Researcher: The target is a bacterial biotin carboxyl carrier protein, part of acetyl-CoA carboxylase, and the binder is a nanobody, numbered sequentially.

Target: MGTFYRASAPGEKPLVEVGQKVKPADVVCVIESMKIFTELRSDQGGTVIKILADDEEAVMKNQELIEIDID

Starting binder: QVQLQESGGGLVQAGGSLRLSCAASGRGFHFIGMGWFRQAPGKEREFVAAINRFTGSTKYVDSVKGRFTISRDNSKNTVYLEMNSLKPEDTAVYYCGAANSYDEDEEESLDVDYWGQGTQVTVSS

Modelled complex:
Amino acid sequence: MGTFYRASAPGEKPLVEVGQKVKPADVVCVIESMKIFTELRSDQGGTVIKILADDEEAVMKNQELIEIDID
Amino acid sequence: QVQLQESGGGLVQAGGSLRLSCAASGRGFHFIGMGWFRQAPGKEREFVAAINRFTGSTKYVDSVKGRFTISRDNSKNTVYLEMNSLKPEDTAVYYCGAANSYDEDEEESLDVDYWGQGTQVTVSS
């Protein structure tokens, strides 16, 4: 239950794109809920294979957001 | 490997001004919240100011409102604290803090995940 953001601030480049390699702790998106802004970070290294929500989209609790093919 | 580098501290006379900088570096340095705390000798570290780097929203402890201004430069991954009308009671080590989350409704707080090394500010009378 929140808003999905692909960038770390308005007008900036997306934090990750499909095909991008990520390492543990890399920031992959920002979620805002009830004025709490939170950076979500990858747990593991891998490659982004899908981005399952659009920038600024309302997303539900437990909704999958970014799919990563783990190394 | 998160690194926060504070700079800009020093000795200044009462009524003077200083500008502190905190630059975040290393892999993956996009922190949603950044801010400043200070610790005077024999006292606990206290909140001074924080900024939401996404919205630009700011918070300040009451004792510095109207005198201190926090700002950001997202292109340099840096936040600044402009300190004006300094008083001897502002003397402290000032620490930069960075946070993975920022609550705009919480007053005078920031849940810091990473701390800098600190920079000394001394205000003489």

Where is the site?

Modeller: It spans the target's K35 to R41 stretch, a patch comprising Y5, A7 to P10 and V30, and the K23 to V27 loop. All structures and binding effects here are predictions, not experimental findings.

Researcher: Binder R27 meets target K23 and salt-bridges D26, while binder R53 grazes target A9. Verdict on R27->Q/R53->G?

Modeller: Predicted beneficial, so this becomes the parent sequence. Q27 trades the salt bridge for a hydrogen bond to target P24's backbone, and G53 skims S8 and A9. Either swap could be responsible.

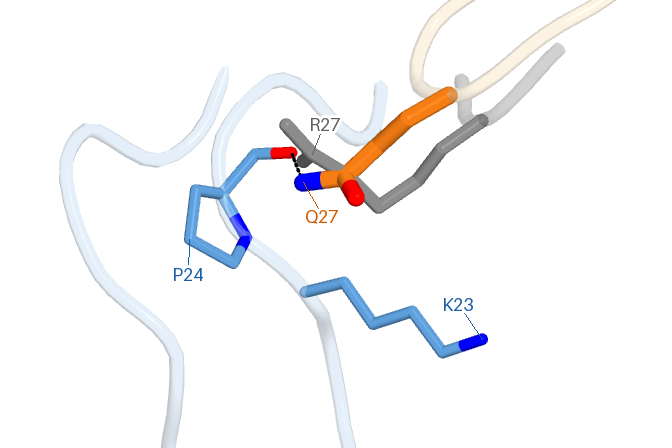
R27->Q near target K23 and P24, with the old binder overlaid on the new pose, old side chain gray, new orange and target residues blue. Only one of the repeated predictions is pictured each time, with dashes for its possible hydrogen bonds; a bond that most other predictions lack is treated as absent in the text.

Researcher: D105 salt-bridges target K35. Does D105->Q damage binding?

Modeller: It doesn't; predicted binding is about level, and the parent stays. Q105 still touches K35, suggesting the charge pair adds little.

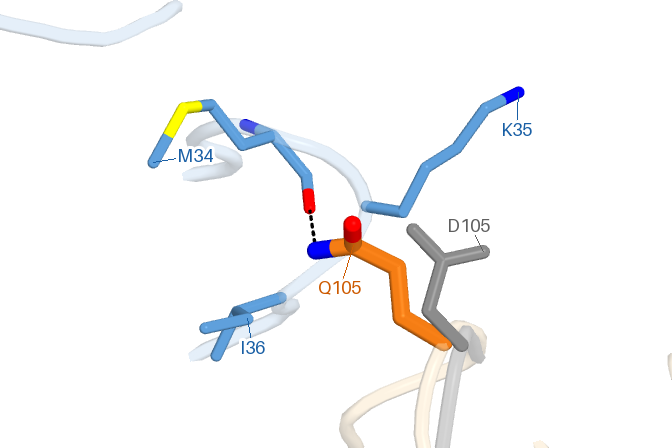
D105->Q beside target M34, K35 and I36.

Researcher: N100 pairs backbones with target E39 and hydrogen-bonds R41. True or false: N100->H favors binding.

Modeller: False; predicted binding hardly changes, so N100 stays. Histidine keeps the pairing, hydrogen-bonds E39 and rests against R41. These contacts may offset the bonds to R41 lost here and at binder G28 and H30.

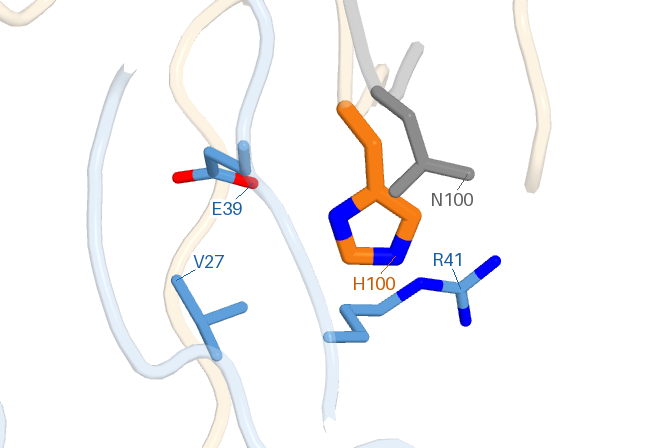
N100->H beside target V27, E39 and R41.

Researcher: H30 hydrogen-bonds target E39 and, through its backbone, R41. E104 pairs backbones with target K35 and touches F37. Verdict on H30->K/E104->I?

Modeller: Strongly detrimental in the prediction. No reliable pose emerges, and the blame can't be divided.

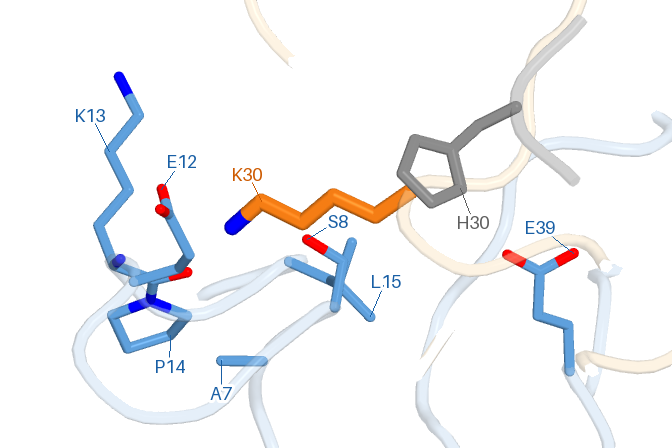
H30->K overlaid on the parent's pose, near target L15 and E39.

Researcher: N100 and Y102 pair backbones with target E39 and F37, respectively. Does N100->G/Y102->T hurt?

Modeller: It does; predicted binding suffers badly, and the mutant's placement is uncertain. Either swap might unsettle the paired CDR3 backbone.

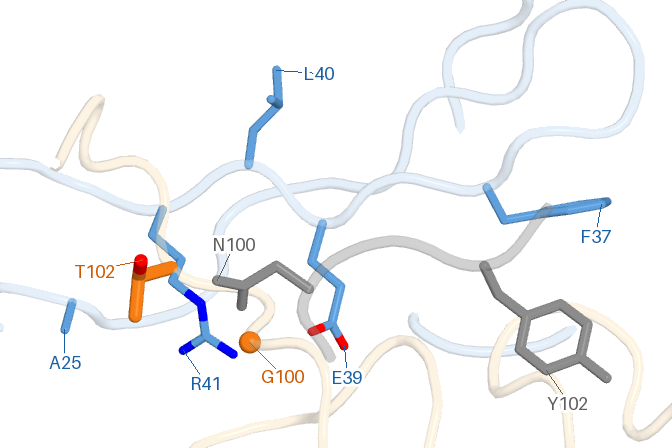
N100->G/Y102->T overlaid on the parent's pose, near target F37, E39 and R41.

Researcher: F54 nestles among target Y5, S8, A9, P10, V30 and F37. True or false: F54->V favors binding.

Modeller: False; it is predicted to be much worse, with no dependable pose. Valine is hydrophobic but probably too short to cover this patch.

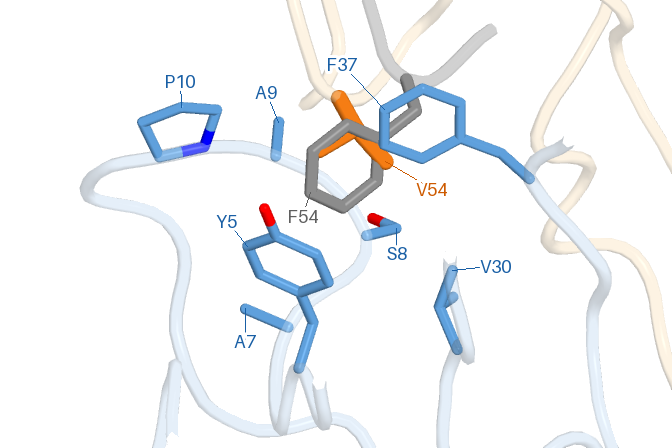
F54->V with target Y5, P10, V30 and F37.

Researcher: F31 brushes target E39 and R41, and G53 skims S8 and A9. Verdict on F31->K/G53->S?

Modeller: Predicted to be very detrimental. K31's backbone bonds to E39, but its positive charge sits near R41. Repulsion is plausible, though S53, still only skimming the target, may contribute.

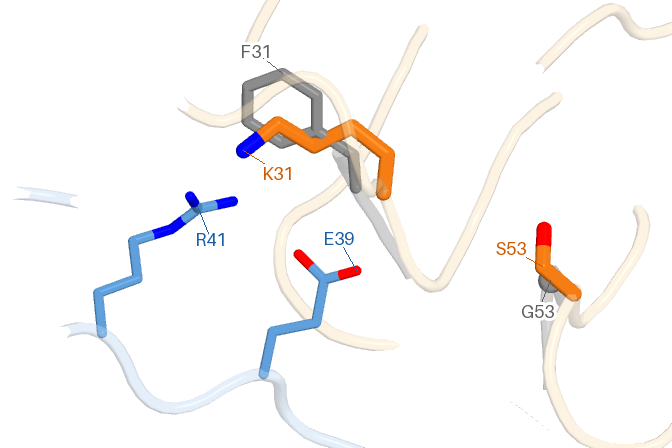
F31->K/G53->S, with target E39 and R41.

Researcher: Q27 bonds to target P24's backbone, and E104 contacts target K35 and F37. Does Q27->N/E104->Q damage binding?

Modeller: It does; predicted binding suffers, and the parent stays. Those contacts survive, and binder S101 gains a bond to target T38, so the contacts don't explain the decline.

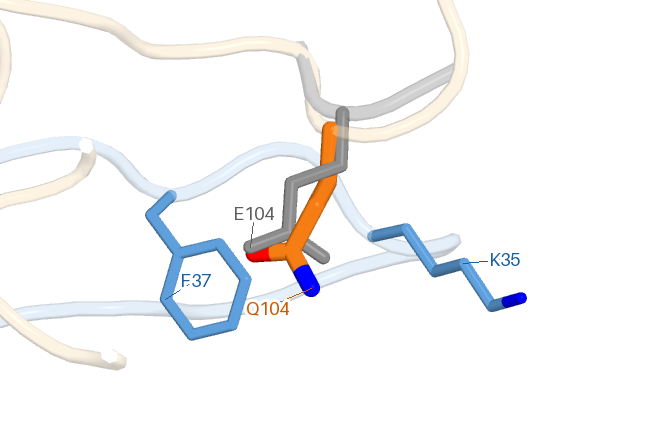
E104->Q beside target K35 and F37.

Researcher: F31 only brushes target E39 and R41, and D111 has no lasting contact. True or false: F31->Y/D111->P favors binding.

Modeller: True, as modelled, and both join the parent sequence. Y31 lies against R41, while binder N100 gains contact with target E39 and a bond to its backbone. Aromatic rings suit arginine's flat charged group, but P111, though off the interface, might help by stiffening CDR3.

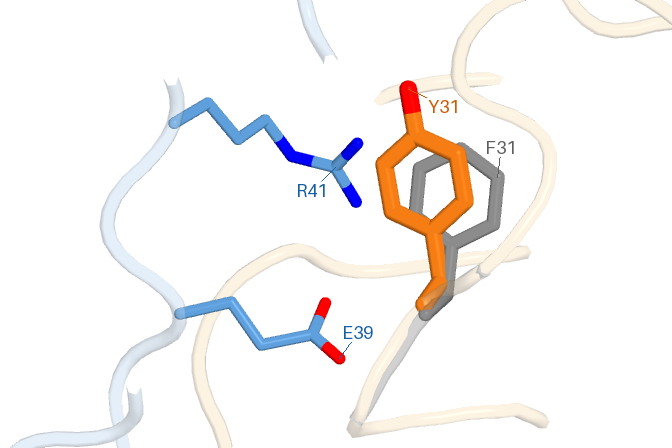
F31->Y beside target E39 and R41.

Researcher: F29 makes no stable contact with the target. Verdict on F29->S?

Modeller: Predicted beneficial, and carried forward. Serine makes none either, so any effect is presumably indirect, perhaps through CDR1's shape.

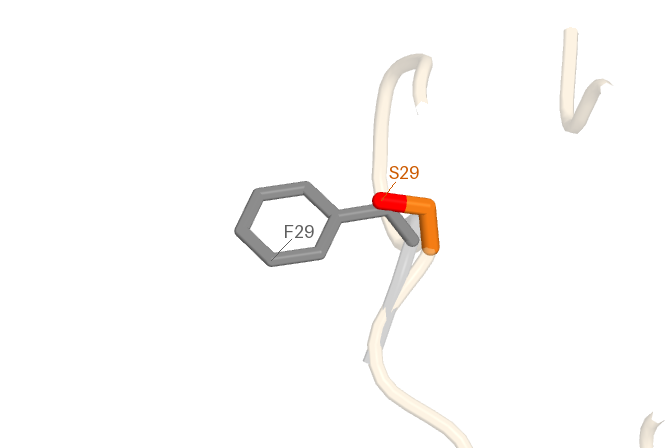
F29->S, with no target residue near enough to draw.

Researcher: N100 now contacts target E39 extensively and hydrogen-bonds R41. Does N100->R hurt?

Modeller: It does; predicted binding drops sharply. Backbone pairing persists, but the side-chain hydrogen bonds go and binder Y31 leaves R41. Arginine probably crowds and repels R41.

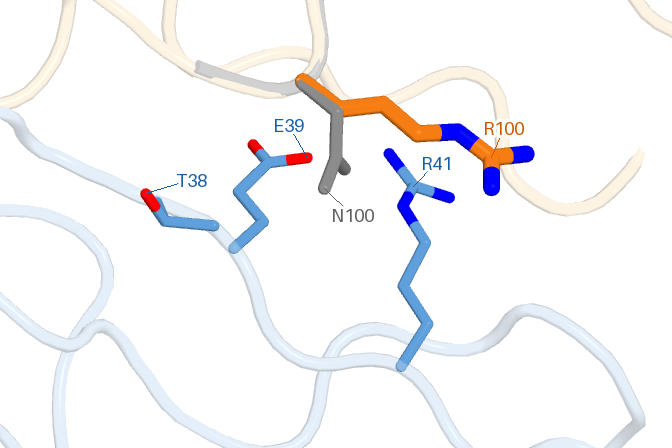
N100->R beside target T38, E39 and R41.

Researcher: F54 covers the target patch around Y5, P10, V30 and F37. True or false: F54->G favors binding.

Modeller: False; the prediction is far worse. Glycine merely grazes S8 and A9. As with valine, the likely cost is lost hydrophobic burial.

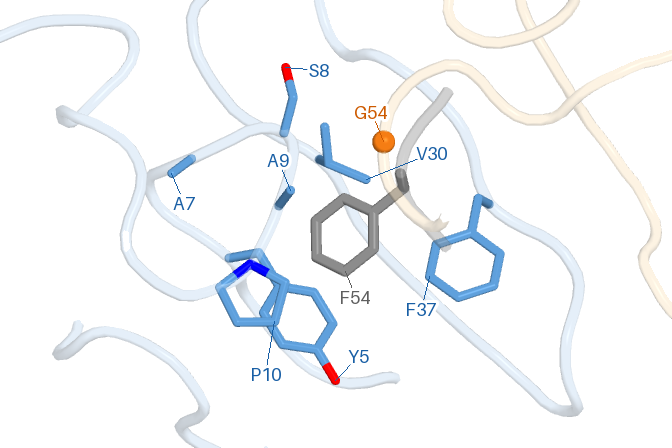
F54->G with target Y5, P10, V30 and F37.

Researcher: Y31 leans on target R41, and S101 hydrogen-bonds T38 and the backbone of F37. Verdict on Y31->I/S101->D?

Modeller: Heavily detrimental, as computed. I31 scarcely reaches R41, D101 keeps only the T38 bond, and binder Q27, I32 and N100 each lose a contact. Either swap could be loosening the fit.

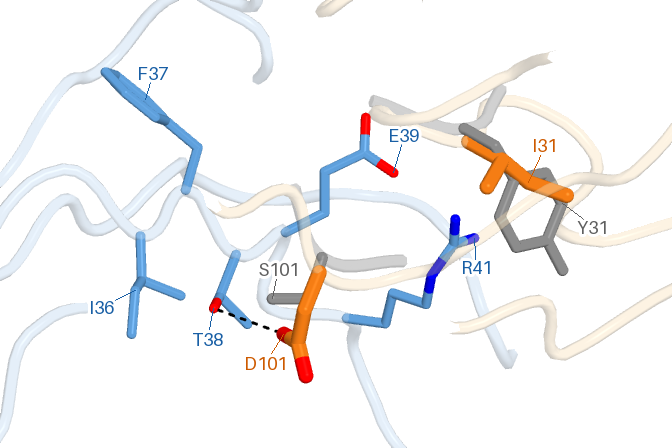
Y31->I/S101->D beside target F37, T38, E39 and R41.

Researcher: G28's backbone bonds to target R41, and S101 bonds to F37 and T38. Does G28->R/S101->T damage binding?

Modeller: It does; predicted binding suffers greatly. R28 touches target A25 and R41, bringing like charges together, while T101 loses serine's hydrogen bonds. Both are plausible causes.

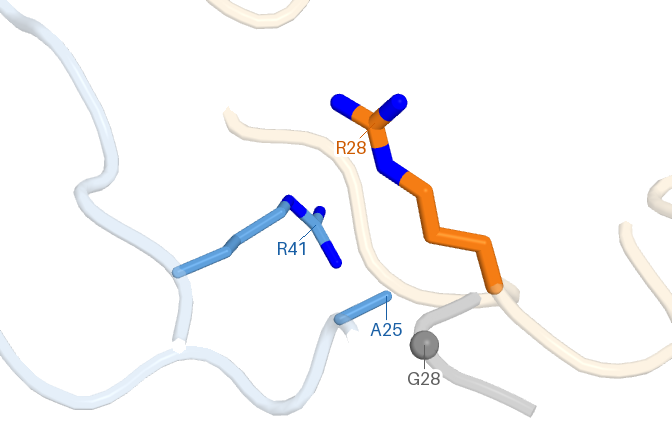
G28->R beside target A25 and R41.

Researcher: G53 lightly touches target S8 and A9. True or false: G53->F favors binding.

Modeller: False; it is predicted to be far weaker. The ring gains no contact, while binder Y31 loses target R41 and N100 loosens on E39. Bulk here may displace neighboring loops.

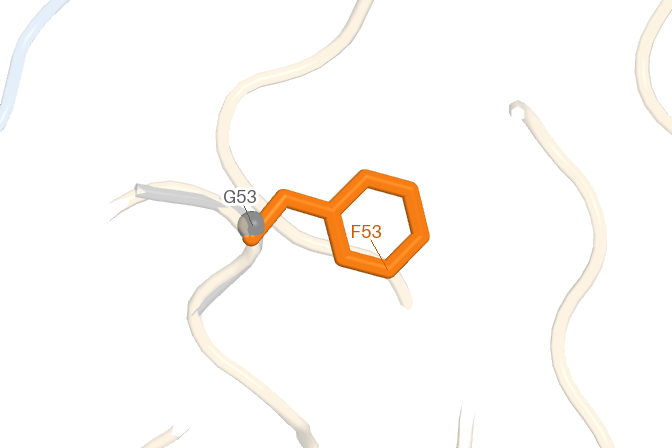
G53->F, with no target residue near enough to draw.

Researcher: N100 bridges target E39 and R41. Verdict on N100->Y?

Modeller: Very detrimental in the model. Tyrosine keeps the backbone pairing and rests against R41, but asparagine's other bonds vanish, as does binder Y31's contact with R41. Even an uncharged side chain can apparently be too large here.

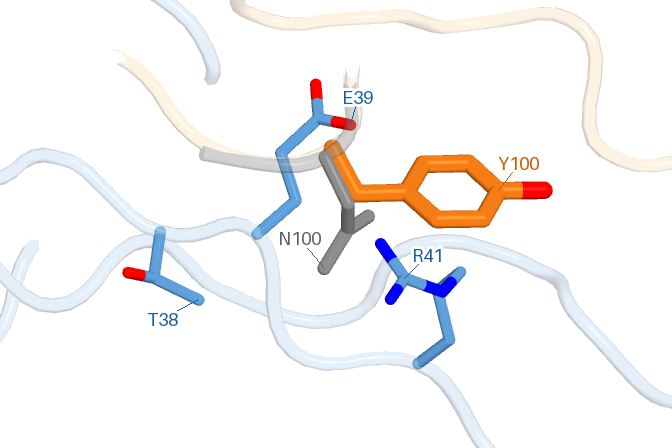
N100->Y beside target T38, E39 and R41.

Researcher: G28 and N100 both hydrogen-bond target R41. Does G28->R/N100->F hurt?

Modeller: It does; predicted binding falls steeply. R28 finds no steady partner, and F100 meets R41 without a hydrogen bond. Binder Q27 loses target K23 and P24, and Y31 trades R41 for a backbone bond to E39. F100 may act like tyrosine, but this mutant doesn't isolate it.

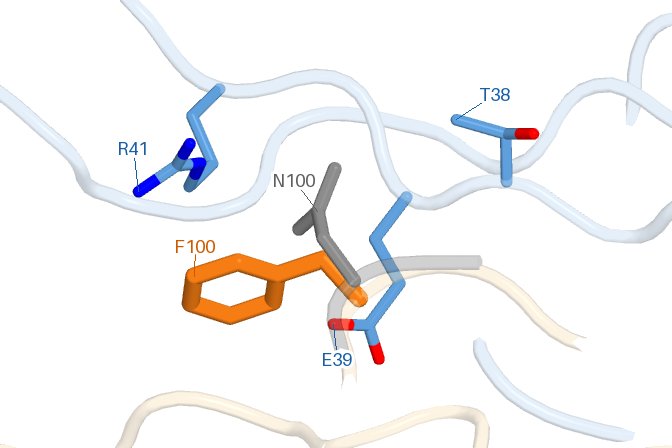
N100->F beside target T38, E39 and R41.

Researcher: G53 skims target S8 and A9, and N100 holds E39 and R41. True or false: G53->L/N100->R favors binding.

Modeller: False; the prediction is much worse. L53 adds no contact, R100 again puts positive charge beside R41, and binder Q27 and Y31 lose target K23 and R41. N100->R is very harmful alone, so leucine's share is unclear.

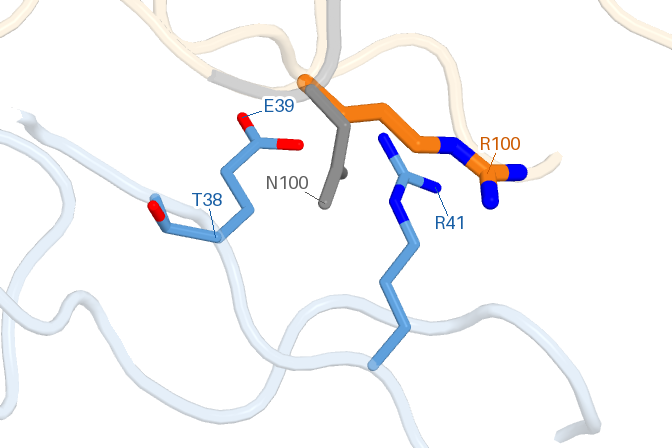
N100->R beside target T38, E39 and R41.

Researcher: Which design comes out best?

Modeller: The one carrying R27->Q/F29->S/F31->Y/R53->G/D111->P, with a confidently modelled interface and predicted binding far better than the start's.

Final binder: QVQLQESGGGLVQAGGSLRLSCAASGQGSHYIGMGWFRQAPGKEREFVAAINGFTGSTKYVDSVKGRFTISRDNSKNTVYLEMNSLKPEDTAVYYCGAANSYDEDEEESLPVDYWGQGTQVTVSS

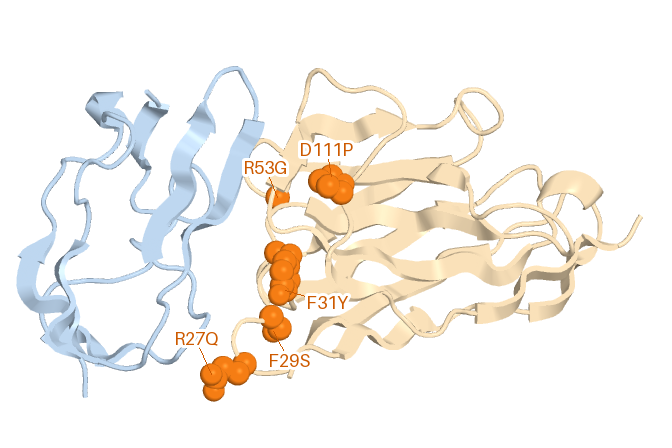
The final complex, target pale blue and binder pale orange, with changed side chains as orange spheres.

Researcher: What does this target want from a binder?

Modeller: The predictions favor backbone pairing of binder residues 100, 102 and 104 with target E39, F37 and K35, plus a large hydrophobic ring at binder 54, next to target Y5, P10, V30 and F37. Binder I32 also meets V30 and F37, though no mutant tests it.

Binder 100 suits a compact polar side chain: asparagine, with histidine comparable in an earlier parent. Binder 105 seems not to need a charge. The favored design also has Q27 bonding to target P24, G28 and H30 bonding to R41, Y31 against R41 and S101 bonding to F37 and T38, though these positions change only in paired swaps. Away from the target, serine is favored over phenylalanine at binder 29.

The predictions argue against shrinking binder F54, adding bulk at G53, putting arginine or tyrosine at 100, and placing positive charge beside target R41.